Fitting a nanobody to the fluorescence recovery protein

A tyrosine sits in a loop of the fluorescence recovery protein, with another tyrosine and an arginine close by. This loop and the helices around it make up the site for our binder, a nanobody of 118 residues. The structures and outcomes here are all computed, and none has been measured.

The target sequence is: MHDLKWSAAEKKLAHHVFEAALTTELAEIMADFKARAAAITQPQEIWPLQEYLARKQREIDRKYDYRYSQLLFVFGQLIREERVQEAQLAGLSEEKLGYIRRSASL

The starting nanobody is: QVQLVESGGGLVQAGGSLRLSCAASGSTSFIYDMGWYRQAPGKERELVAAIERADDSTYYADSVKGRFTISRDNAKNTVYLQMNSLKPEDTAVYYCAAKKFPVPGPYWGQGTQVTVSS

Predicted complex (target, then binder):
Amino acid sequence: MHDLKWSAAEKKLAHHVFEAALTTELAEIMADFKARAAAITQPQEIWPLQEYLARKQREIDRKYDYRYSQLLFVFGQLIREERVQEAQLAGLSEEKLGYIRRSASL
Amino acid sequence: QVQLVESGGGLVQAGGSLRLSCAASGSTSFIYDMGWYRQAPGKERELVAAIERADDSTYYADSVKGRFTISRDNAKNTVYLQMNSLKPEDTAVYYCAAKKFPVPGPYWGQGTQVTVSS
Repeated sequence: MHDLKWSAAEKKLAHHVFEAALTTELAEIMADFKARAAAITQPQEIWPLQEYLARKQREIDRKYDYRYSQLLFVFGQLIREERVQEAQLAGLSEEKLGYIRRSASL
Repeated sequence: QVQLVESGGGLVQAGGSLRLSCAASGSTSFIYDMGWYRQAPGKERELVAAIERADDSTYYADSVKGRFTISRDNAKNTVYLQMNSLKPEDTAVYYCAAKKFPVPGPYWGQGTQVTVSS
């Protein structure tokens, strides 16, 4: 997998799909954070909210790894989570799509 | 918020060498490009060299090809610029820059002065 070549077109597609998925997921986290913040009524309730954000940050940092050796696993996970559809990646080679499908099945 | 701190600038005679370092801290997980720009007095800031996180692919401005080498240390989120065969024309403030997801920036350091005397 780390030996696969990425064309300029494939790099552009991967960048776009990765960025769009990350942007959407961060927007969801922001919306959820706003809802949680609006629901607290006591000062001590802010600390669980801080823990929520710290956990989300670690999850995002671990999931979104922009190295070409890791991108096929990243896209597989994003497909499992229904954040990316395989059709969005149609410009990747069939070999890469095959790896992504196997990763999405795990 | 990403913070970039440059070091390694200074005064050097023509033909000499300097090694610049740039350390990134803060929200660094989504950095996908890092690089060096330079700006001489009265001139526009220009890209000198860049390196991609994805595969360590490098870019160099024609004026520095063969003389400058960019590299990075993944474990420390640090990039280096090895500048050899320096010329008076290389005199400038050198700025580290990073691009990150989802808002690319670039995000800038404060700059480090490089002065090459003849």

Residues are numbered sequentially along each chain, without an antibody numbering scheme. The loop tyrosine is the target's Y66, and the nanobody approaches it with three loops of its own, CDR1, CDR2 and CDR3. Each new design adds substitutions to the best nanobody so far, which we call the working design.

Is the binder improved by F to A at position 30 and P to A at position 102? In CDR1, F30 rests against the target's L22, I60 and Y64, while P102 in CDR3 meets its T23 and L26. It appears so, with a large predicted gain, and this becomes the working design. A30 only grazes the target, and A102 settles on the target's L22. The binder's S27 and S29 gain hydrogen bonds to the target's Q57, Y64 and Y66. The loops may be seating themselves better, though neither substitution can be credited alone.

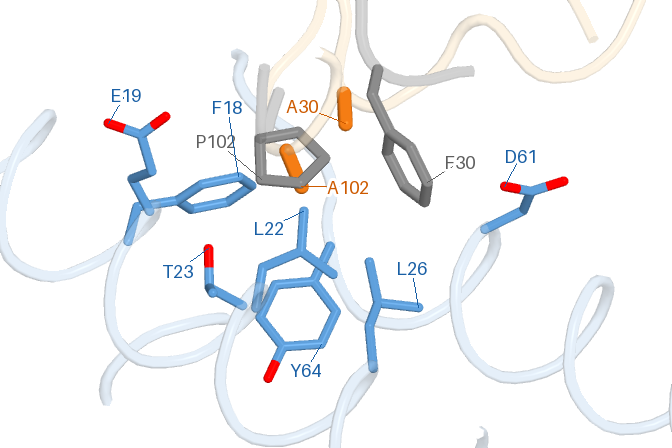
F to A at position 30 and P to A at position 102, with old side chains in gray, new ones in orange and target residues, including L22, T23, L26 and Y64, in blue. Throughout, dashed lines are the polar contacts of just the one model drawn; some don't hold up in repeat predictions, and the text doesn't count them.

Do S to Y at position 27, D to E at position 33 and R to F at position 53 make the binder stickier? In CDR1, S27 hydrogen bonds to the target's Q57 and D61, and D33 has no lasting contact. R53 in CDR2 lies against the target's R67. Yes, it is predicted to be stickier, and all three carry forward. Y27 keeps the bond to Q57 and lies along the target's Q57, R58 and D61. F53 makes a backbone hydrogen bond with the target's Y68, while E33 stays unengaged. Broader contact at 27 and relief from two neighboring positive charges are both plausible reasons.

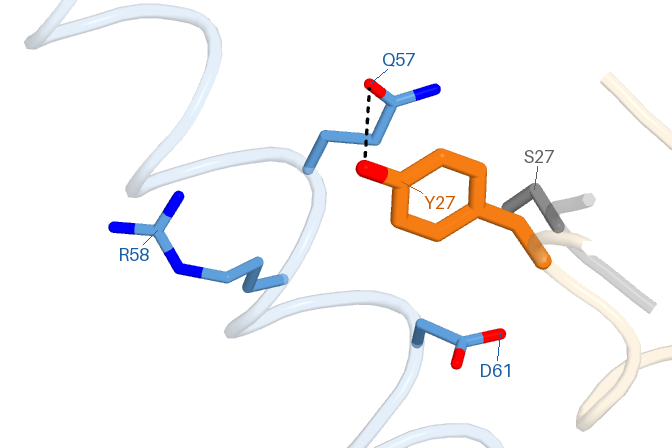
S to Y at position 27, with the target's Q57, R58 and D61.

Do G to R at position 26, D to Q at position 56 and A to M at position 102 give the target a stronger partner? G26 in CDR1 makes no regular contact, D56 in CDR2 touches the target's Y68, and A102 touches its L22. No, the prediction is a weaker one, so the working design stands. R26 finds nothing to hold, Q56 stays on Y68, and M102 reaches the target's L22, T23 and L26. The added contacts do not explain the decline.

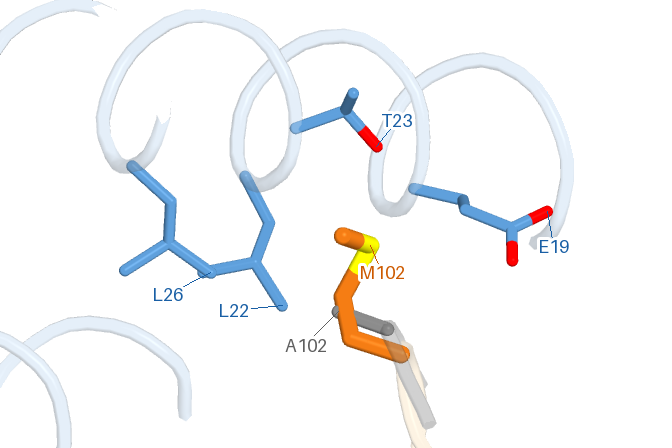
A to M at position 102, with the target's E19, L22, T23 and L26.

Is binding preserved with G to R at position 26, F to L at position 53 and F to V at position 101? G26 is free of the target, and F53 has its backbone bond to the target's Y68. F101 in CDR3 nestles among the target's H15, F18, E19 and Y66. No, predicted binding is greatly reduced. R26 is again unengaged, L53 keeps the backbone bond, and V101 touches the same four residues, but the binder's S29 loses its backbone bond with Y66. Valine may fill this aromatic patch poorly, although its effect is not separated from the others.

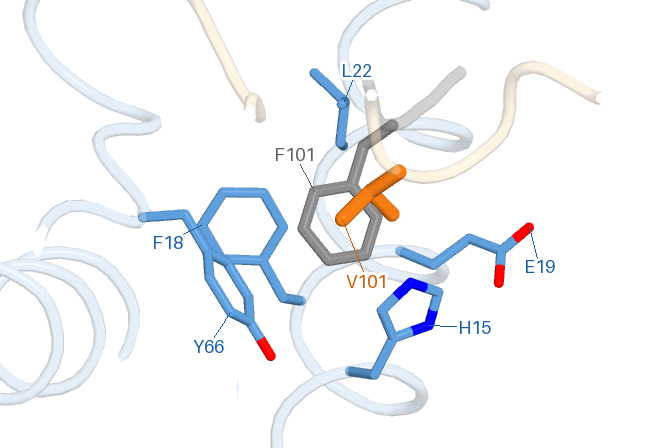
F to V at position 101, with the target's H15, F18, E19, L22 and Y66.

How does binding shift, if at all, with Y to G at position 27, F to M at position 53 and F to K at position 101? The three rings belong to residues that meet the target at Q57, R58 and D61, at the Y68 backbone, and at the patch around F18, respectively. It shifts sharply downward in the prediction, and the nanobody cannot be placed reliably. Losing so much aromatic surface while putting a charge into a largely nonpolar patch could account for that.

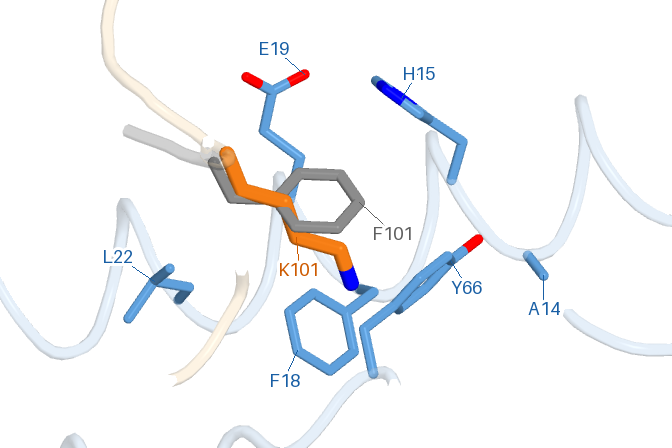
F to K at position 101, laid onto the earlier design's pose, with the target's H15, F18, E19 and Y66.

Which is predicted to bind more tightly, the working design or one with Y to K at position 27 and A to F at position 54? Y27 lies along the target's Q57, R58 and D61, and A54 in CDR2 just brushes its W6, Y66, Y68 and L71. The working design, by a wide predicted margin. The variant has no dependable binding position. Phenylalanine may crowd the space at 54, or lysine may be a poor substitute for the ring at 27.

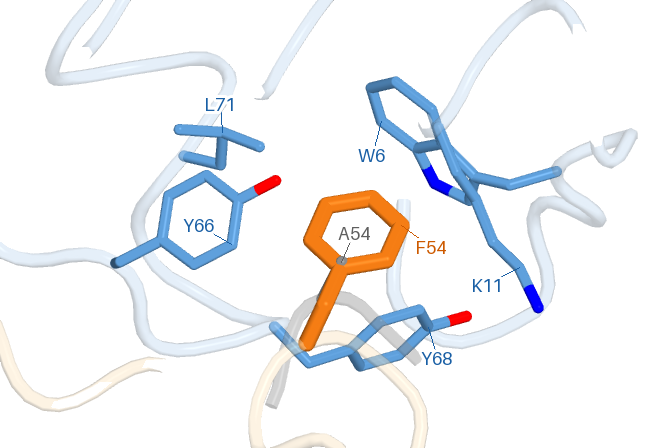
A to F at position 54, with the target's W6, K11, Y66, Y68 and L71.

Is the binder improved by S to R at position 29? This CDR1 serine touches the target's D61 and D65 and hydrogen bonds with its D61 and Y66. It appears not; predicted binding worsens. R29 keeps most of those contacts but loses a bond to the D61 backbone and comes near the target's R67. The nearby acids might seem to suit arginine, but the lost bond and the like charge probably count for more.

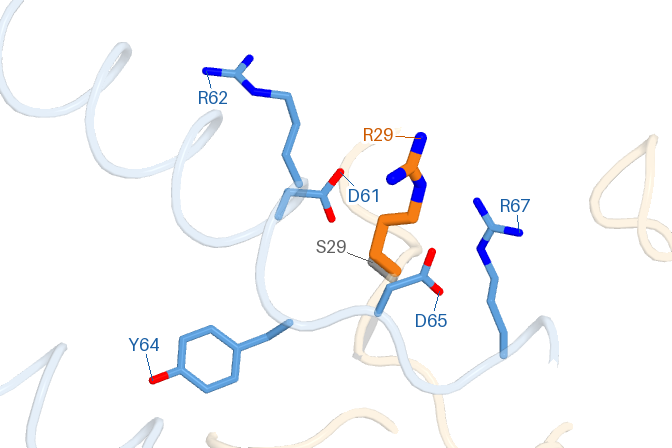
S to R at position 29, with the target's D61, D65 and R67.

Does A to F at position 30, which restores the starting residue, make the binder stickier? A30 currently makes a backbone hydrogen bond with the target's Y64. Yes, it is expected to be stickier, and this is the new working design. The pose shifts, and F30 rests on the target's L22, I60, D61 and Y64. The binder's T28 and S29 give up backbone-mediated bonds to D61, but its Y27 gains a bond to D61 and its A54 regains a backbone bond with the target's Y68. The ring likely covers nonpolar surface that alanine cannot reach. This hints that the early gain came from position 102, although the background has changed since.

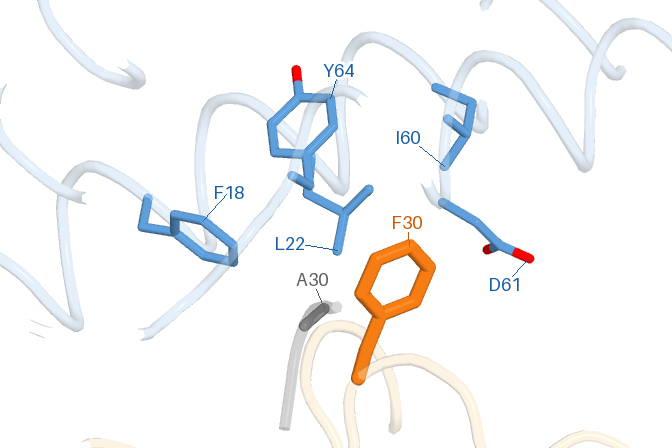
A to F at position 30, with the target's F18, L22, I60, D61 and Y64.

Do S to A at position 29 and F to L at position 101 give the target a stronger partner? S29 now hydrogen bonds to the target's D61, and F101 sits among its H15, F18, E19 and Y66. No, the modelled partner is far weaker. A29 only skims D61, and the binder's F30 loses contact with it, while L101 keeps all four neighbors. The missing hydroxyl, the missing flat ring or both could be responsible.

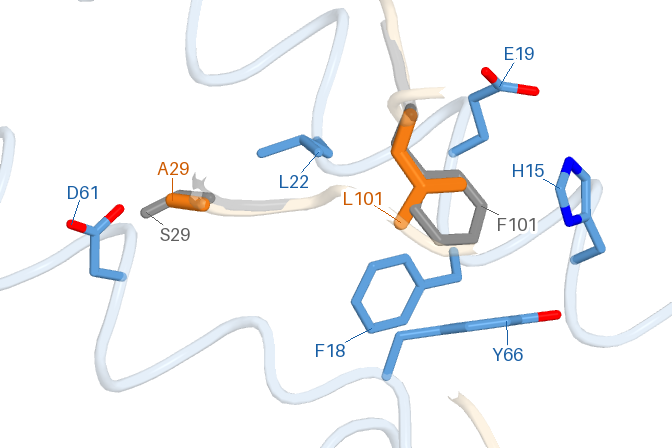
S to A at position 29 and F to L at position 101, with the target's H15, F18, E19, D61 and Y66.

Is binding preserved with Y to S at position 32 and F to N at position 101? Y32 in CDR1 leans on the target's H15, which F101 also touches. No, computed binding falls steeply, and no trustworthy arrangement emerges. Two small polar side chains probably leave H15 and its neighbors poorly covered.

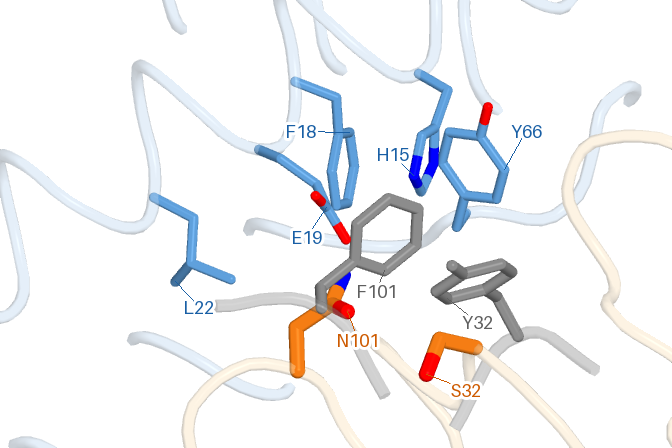
Y to S at position 32 and F to N at position 101, with the target's H15, F18, E19 and Y66.

How does binding shift with S to G at position 29, Y to Q at position 32 and K to R at position 100? S29 bonds to the target's D61, Y32 meets its H15, and K100 in CDR3 has no consistent contact. The predicted shift is far downward, and the nanobody's placement is uncertain. F101 is intact here, so the likelier causes are the lost hydroxyl at 29 and the lost ring at 32.

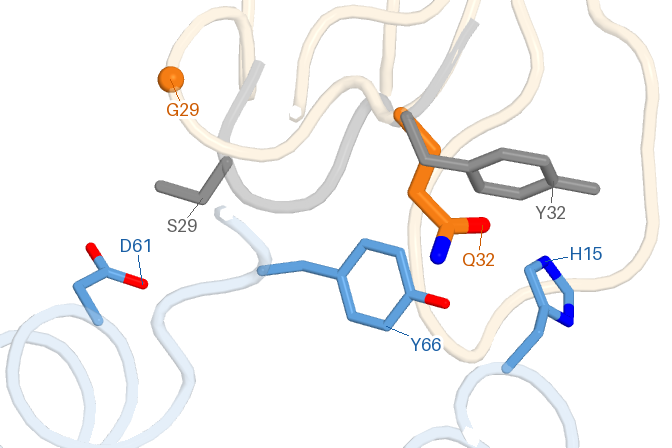
S to G at position 29 and Y to Q at position 32, laid onto the earlier design's pose, with the target's H15, D61 and Y66.

Which is expected to bind more tightly, the working design or one with only Y to F at position 32? The tyrosine's partner is the target's H15. Neither; they look equivalent in the prediction, and Y32 stays. F32 rests on H15 too, suggesting that the ring supplies the contact and the hydroxyl adds little.

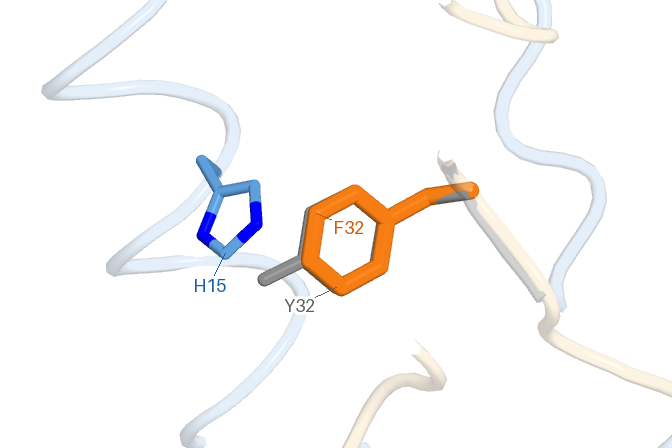
Y to F at position 32, with the target's H15.

Is the binder improved by Y to F at position 32 together with F to A at position 101? Both existing rings touch the target's H15, and F101 also meets its F18, E19 and Y66. It appears not; predicted binding is far worse, with no reliable model of the complex. Since F32 alone makes little difference, the loss points to position 101, where alanine presumably leaves the patch unfilled.

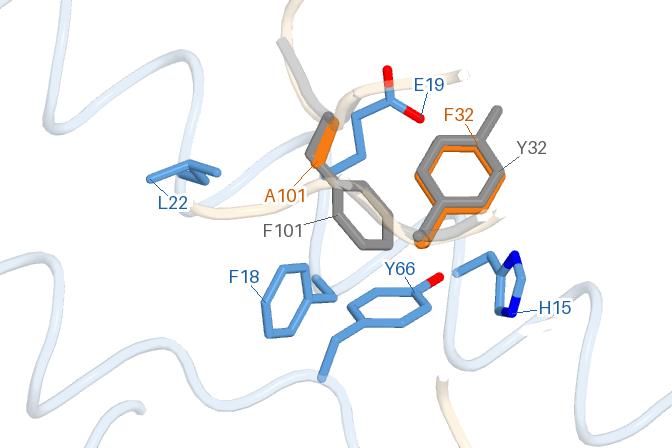
Y to F at position 32 and F to A at position 101, with the target's H15, F18, E19 and Y66.

Does A to E at position 54 make the binder stickier? A54 fits against the target's Y66 and Y68 and shares a backbone hydrogen bond with Y68. No, it is predicted to be much less sticky. E54 touches both tyrosines, but the backbone bond is gone. A larger side chain may hold the two backbones apart, and burying a charge could add to the cost.

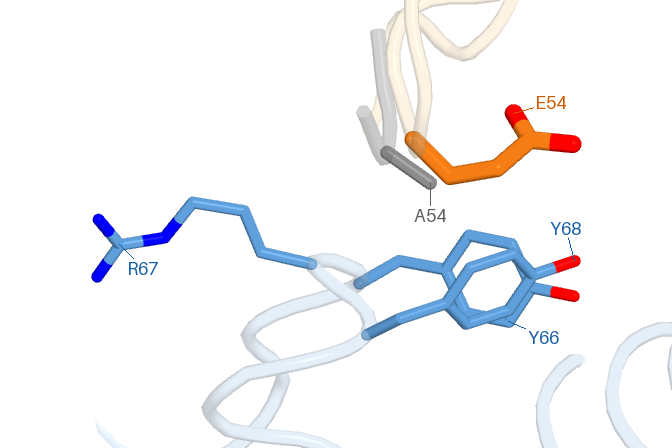
A to E at position 54, with the target's Y66, R67 and Y68.

Does Y to M at position 27 give the target a stronger partner? Y27 now lies against the target's Q57 and D61 and hydrogen bonds to D61. No, a weaker one is predicted. M27 makes no lasting contact. This polar stretch of helix seems to suit a side chain that offers both a broad face and a hydrogen bond donor.

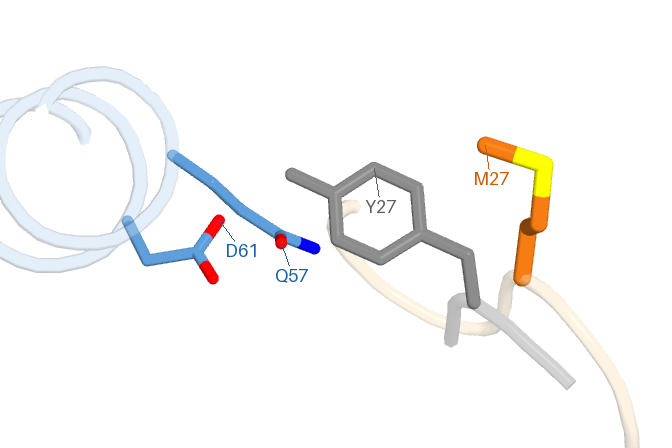
Y to M at position 27, with the target's Q57 and D61.

Is binding preserved with A to M at position 54 and D to G at position 55? A54 sits against the target's Y66 and Y68, while D55, also in CDR2, touches Y68 and forms a salt bridge with the target's K11. No, modelled binding is much reduced. The pose shifts as M54 reaches the target's W6, K11, A14, Y66 and L71, and both the salt bridge and the backbone bond from 54 to Y68 disappear. The new contacts apparently cannot repay those losses, though the two substitutions are not tested separately.

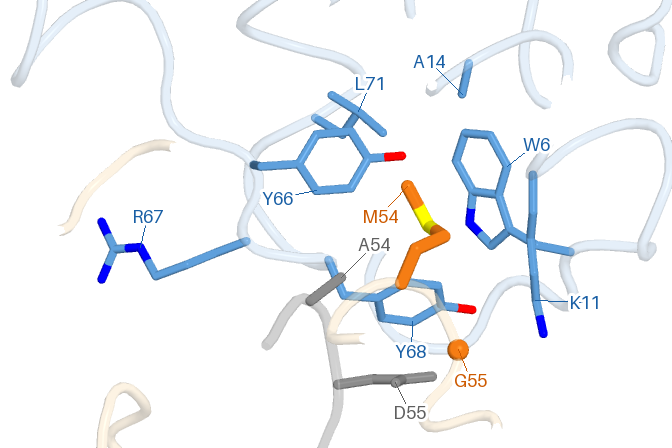
A to M at position 54 and D to G at position 55, with the target's W6, K11, A14, Y66, Y68 and L71.

The best design overall is the one that restores F30. It differs from the start by S to Y at position 27, D to E at position 33, R to F at position 53 and P to A at position 102. It is predicted to bind far better than the starting nanobody, with a confidently modelled interface.

Its sequence is: QVQLVESGGGLVQAGGSLRLSCAASGYTSFIYEMGWYRQAPGKERELVAAIEFADDSTYYADSVKGRFTISRDNAKNTVYLQMNSLKPEDTAVYYCAAKKFAVPGPYWGQGTQVTVSS

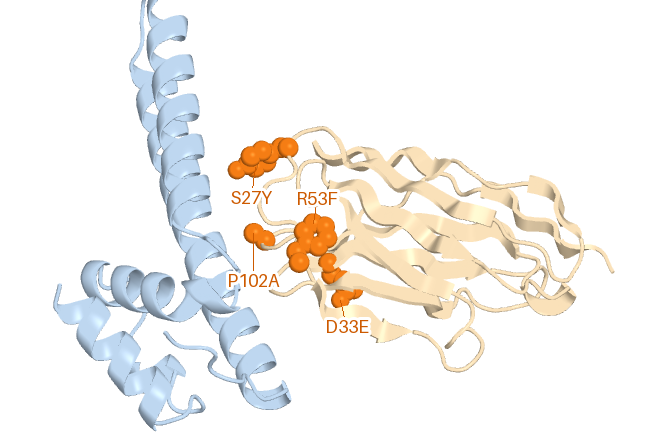
The whole final complex, with the target in pale blue, the binder in pale orange and side chains that differ from the start as orange spheres.

For this target, the predictions favor aromatic rings at four binder positions. F101 fills the patch formed by the target's H15, F18, E19 and Y66, and every design that replaces it fares far worse, though always alongside other substitutions. F30 covers the target's L22, I60 and Y64, either Y or F at 32 meets its H15, and Y27 supplies contact and a hydrogen bond around its Q57 and D61.

Around those rings, the predictions favor small side chains: serine at 29 to bond with the target's D61, alanine at 54 to let the backbone pair with its Y68 and, less certainly, alanine at 102 beside its L22. The salt bridge from the binder's D55 to the target's K11 also looks worth keeping. The predictions argue against bulk at 54, positive charge near the target's R67, and giving up the ring at 101, even for a side chain that touches the same neighbors.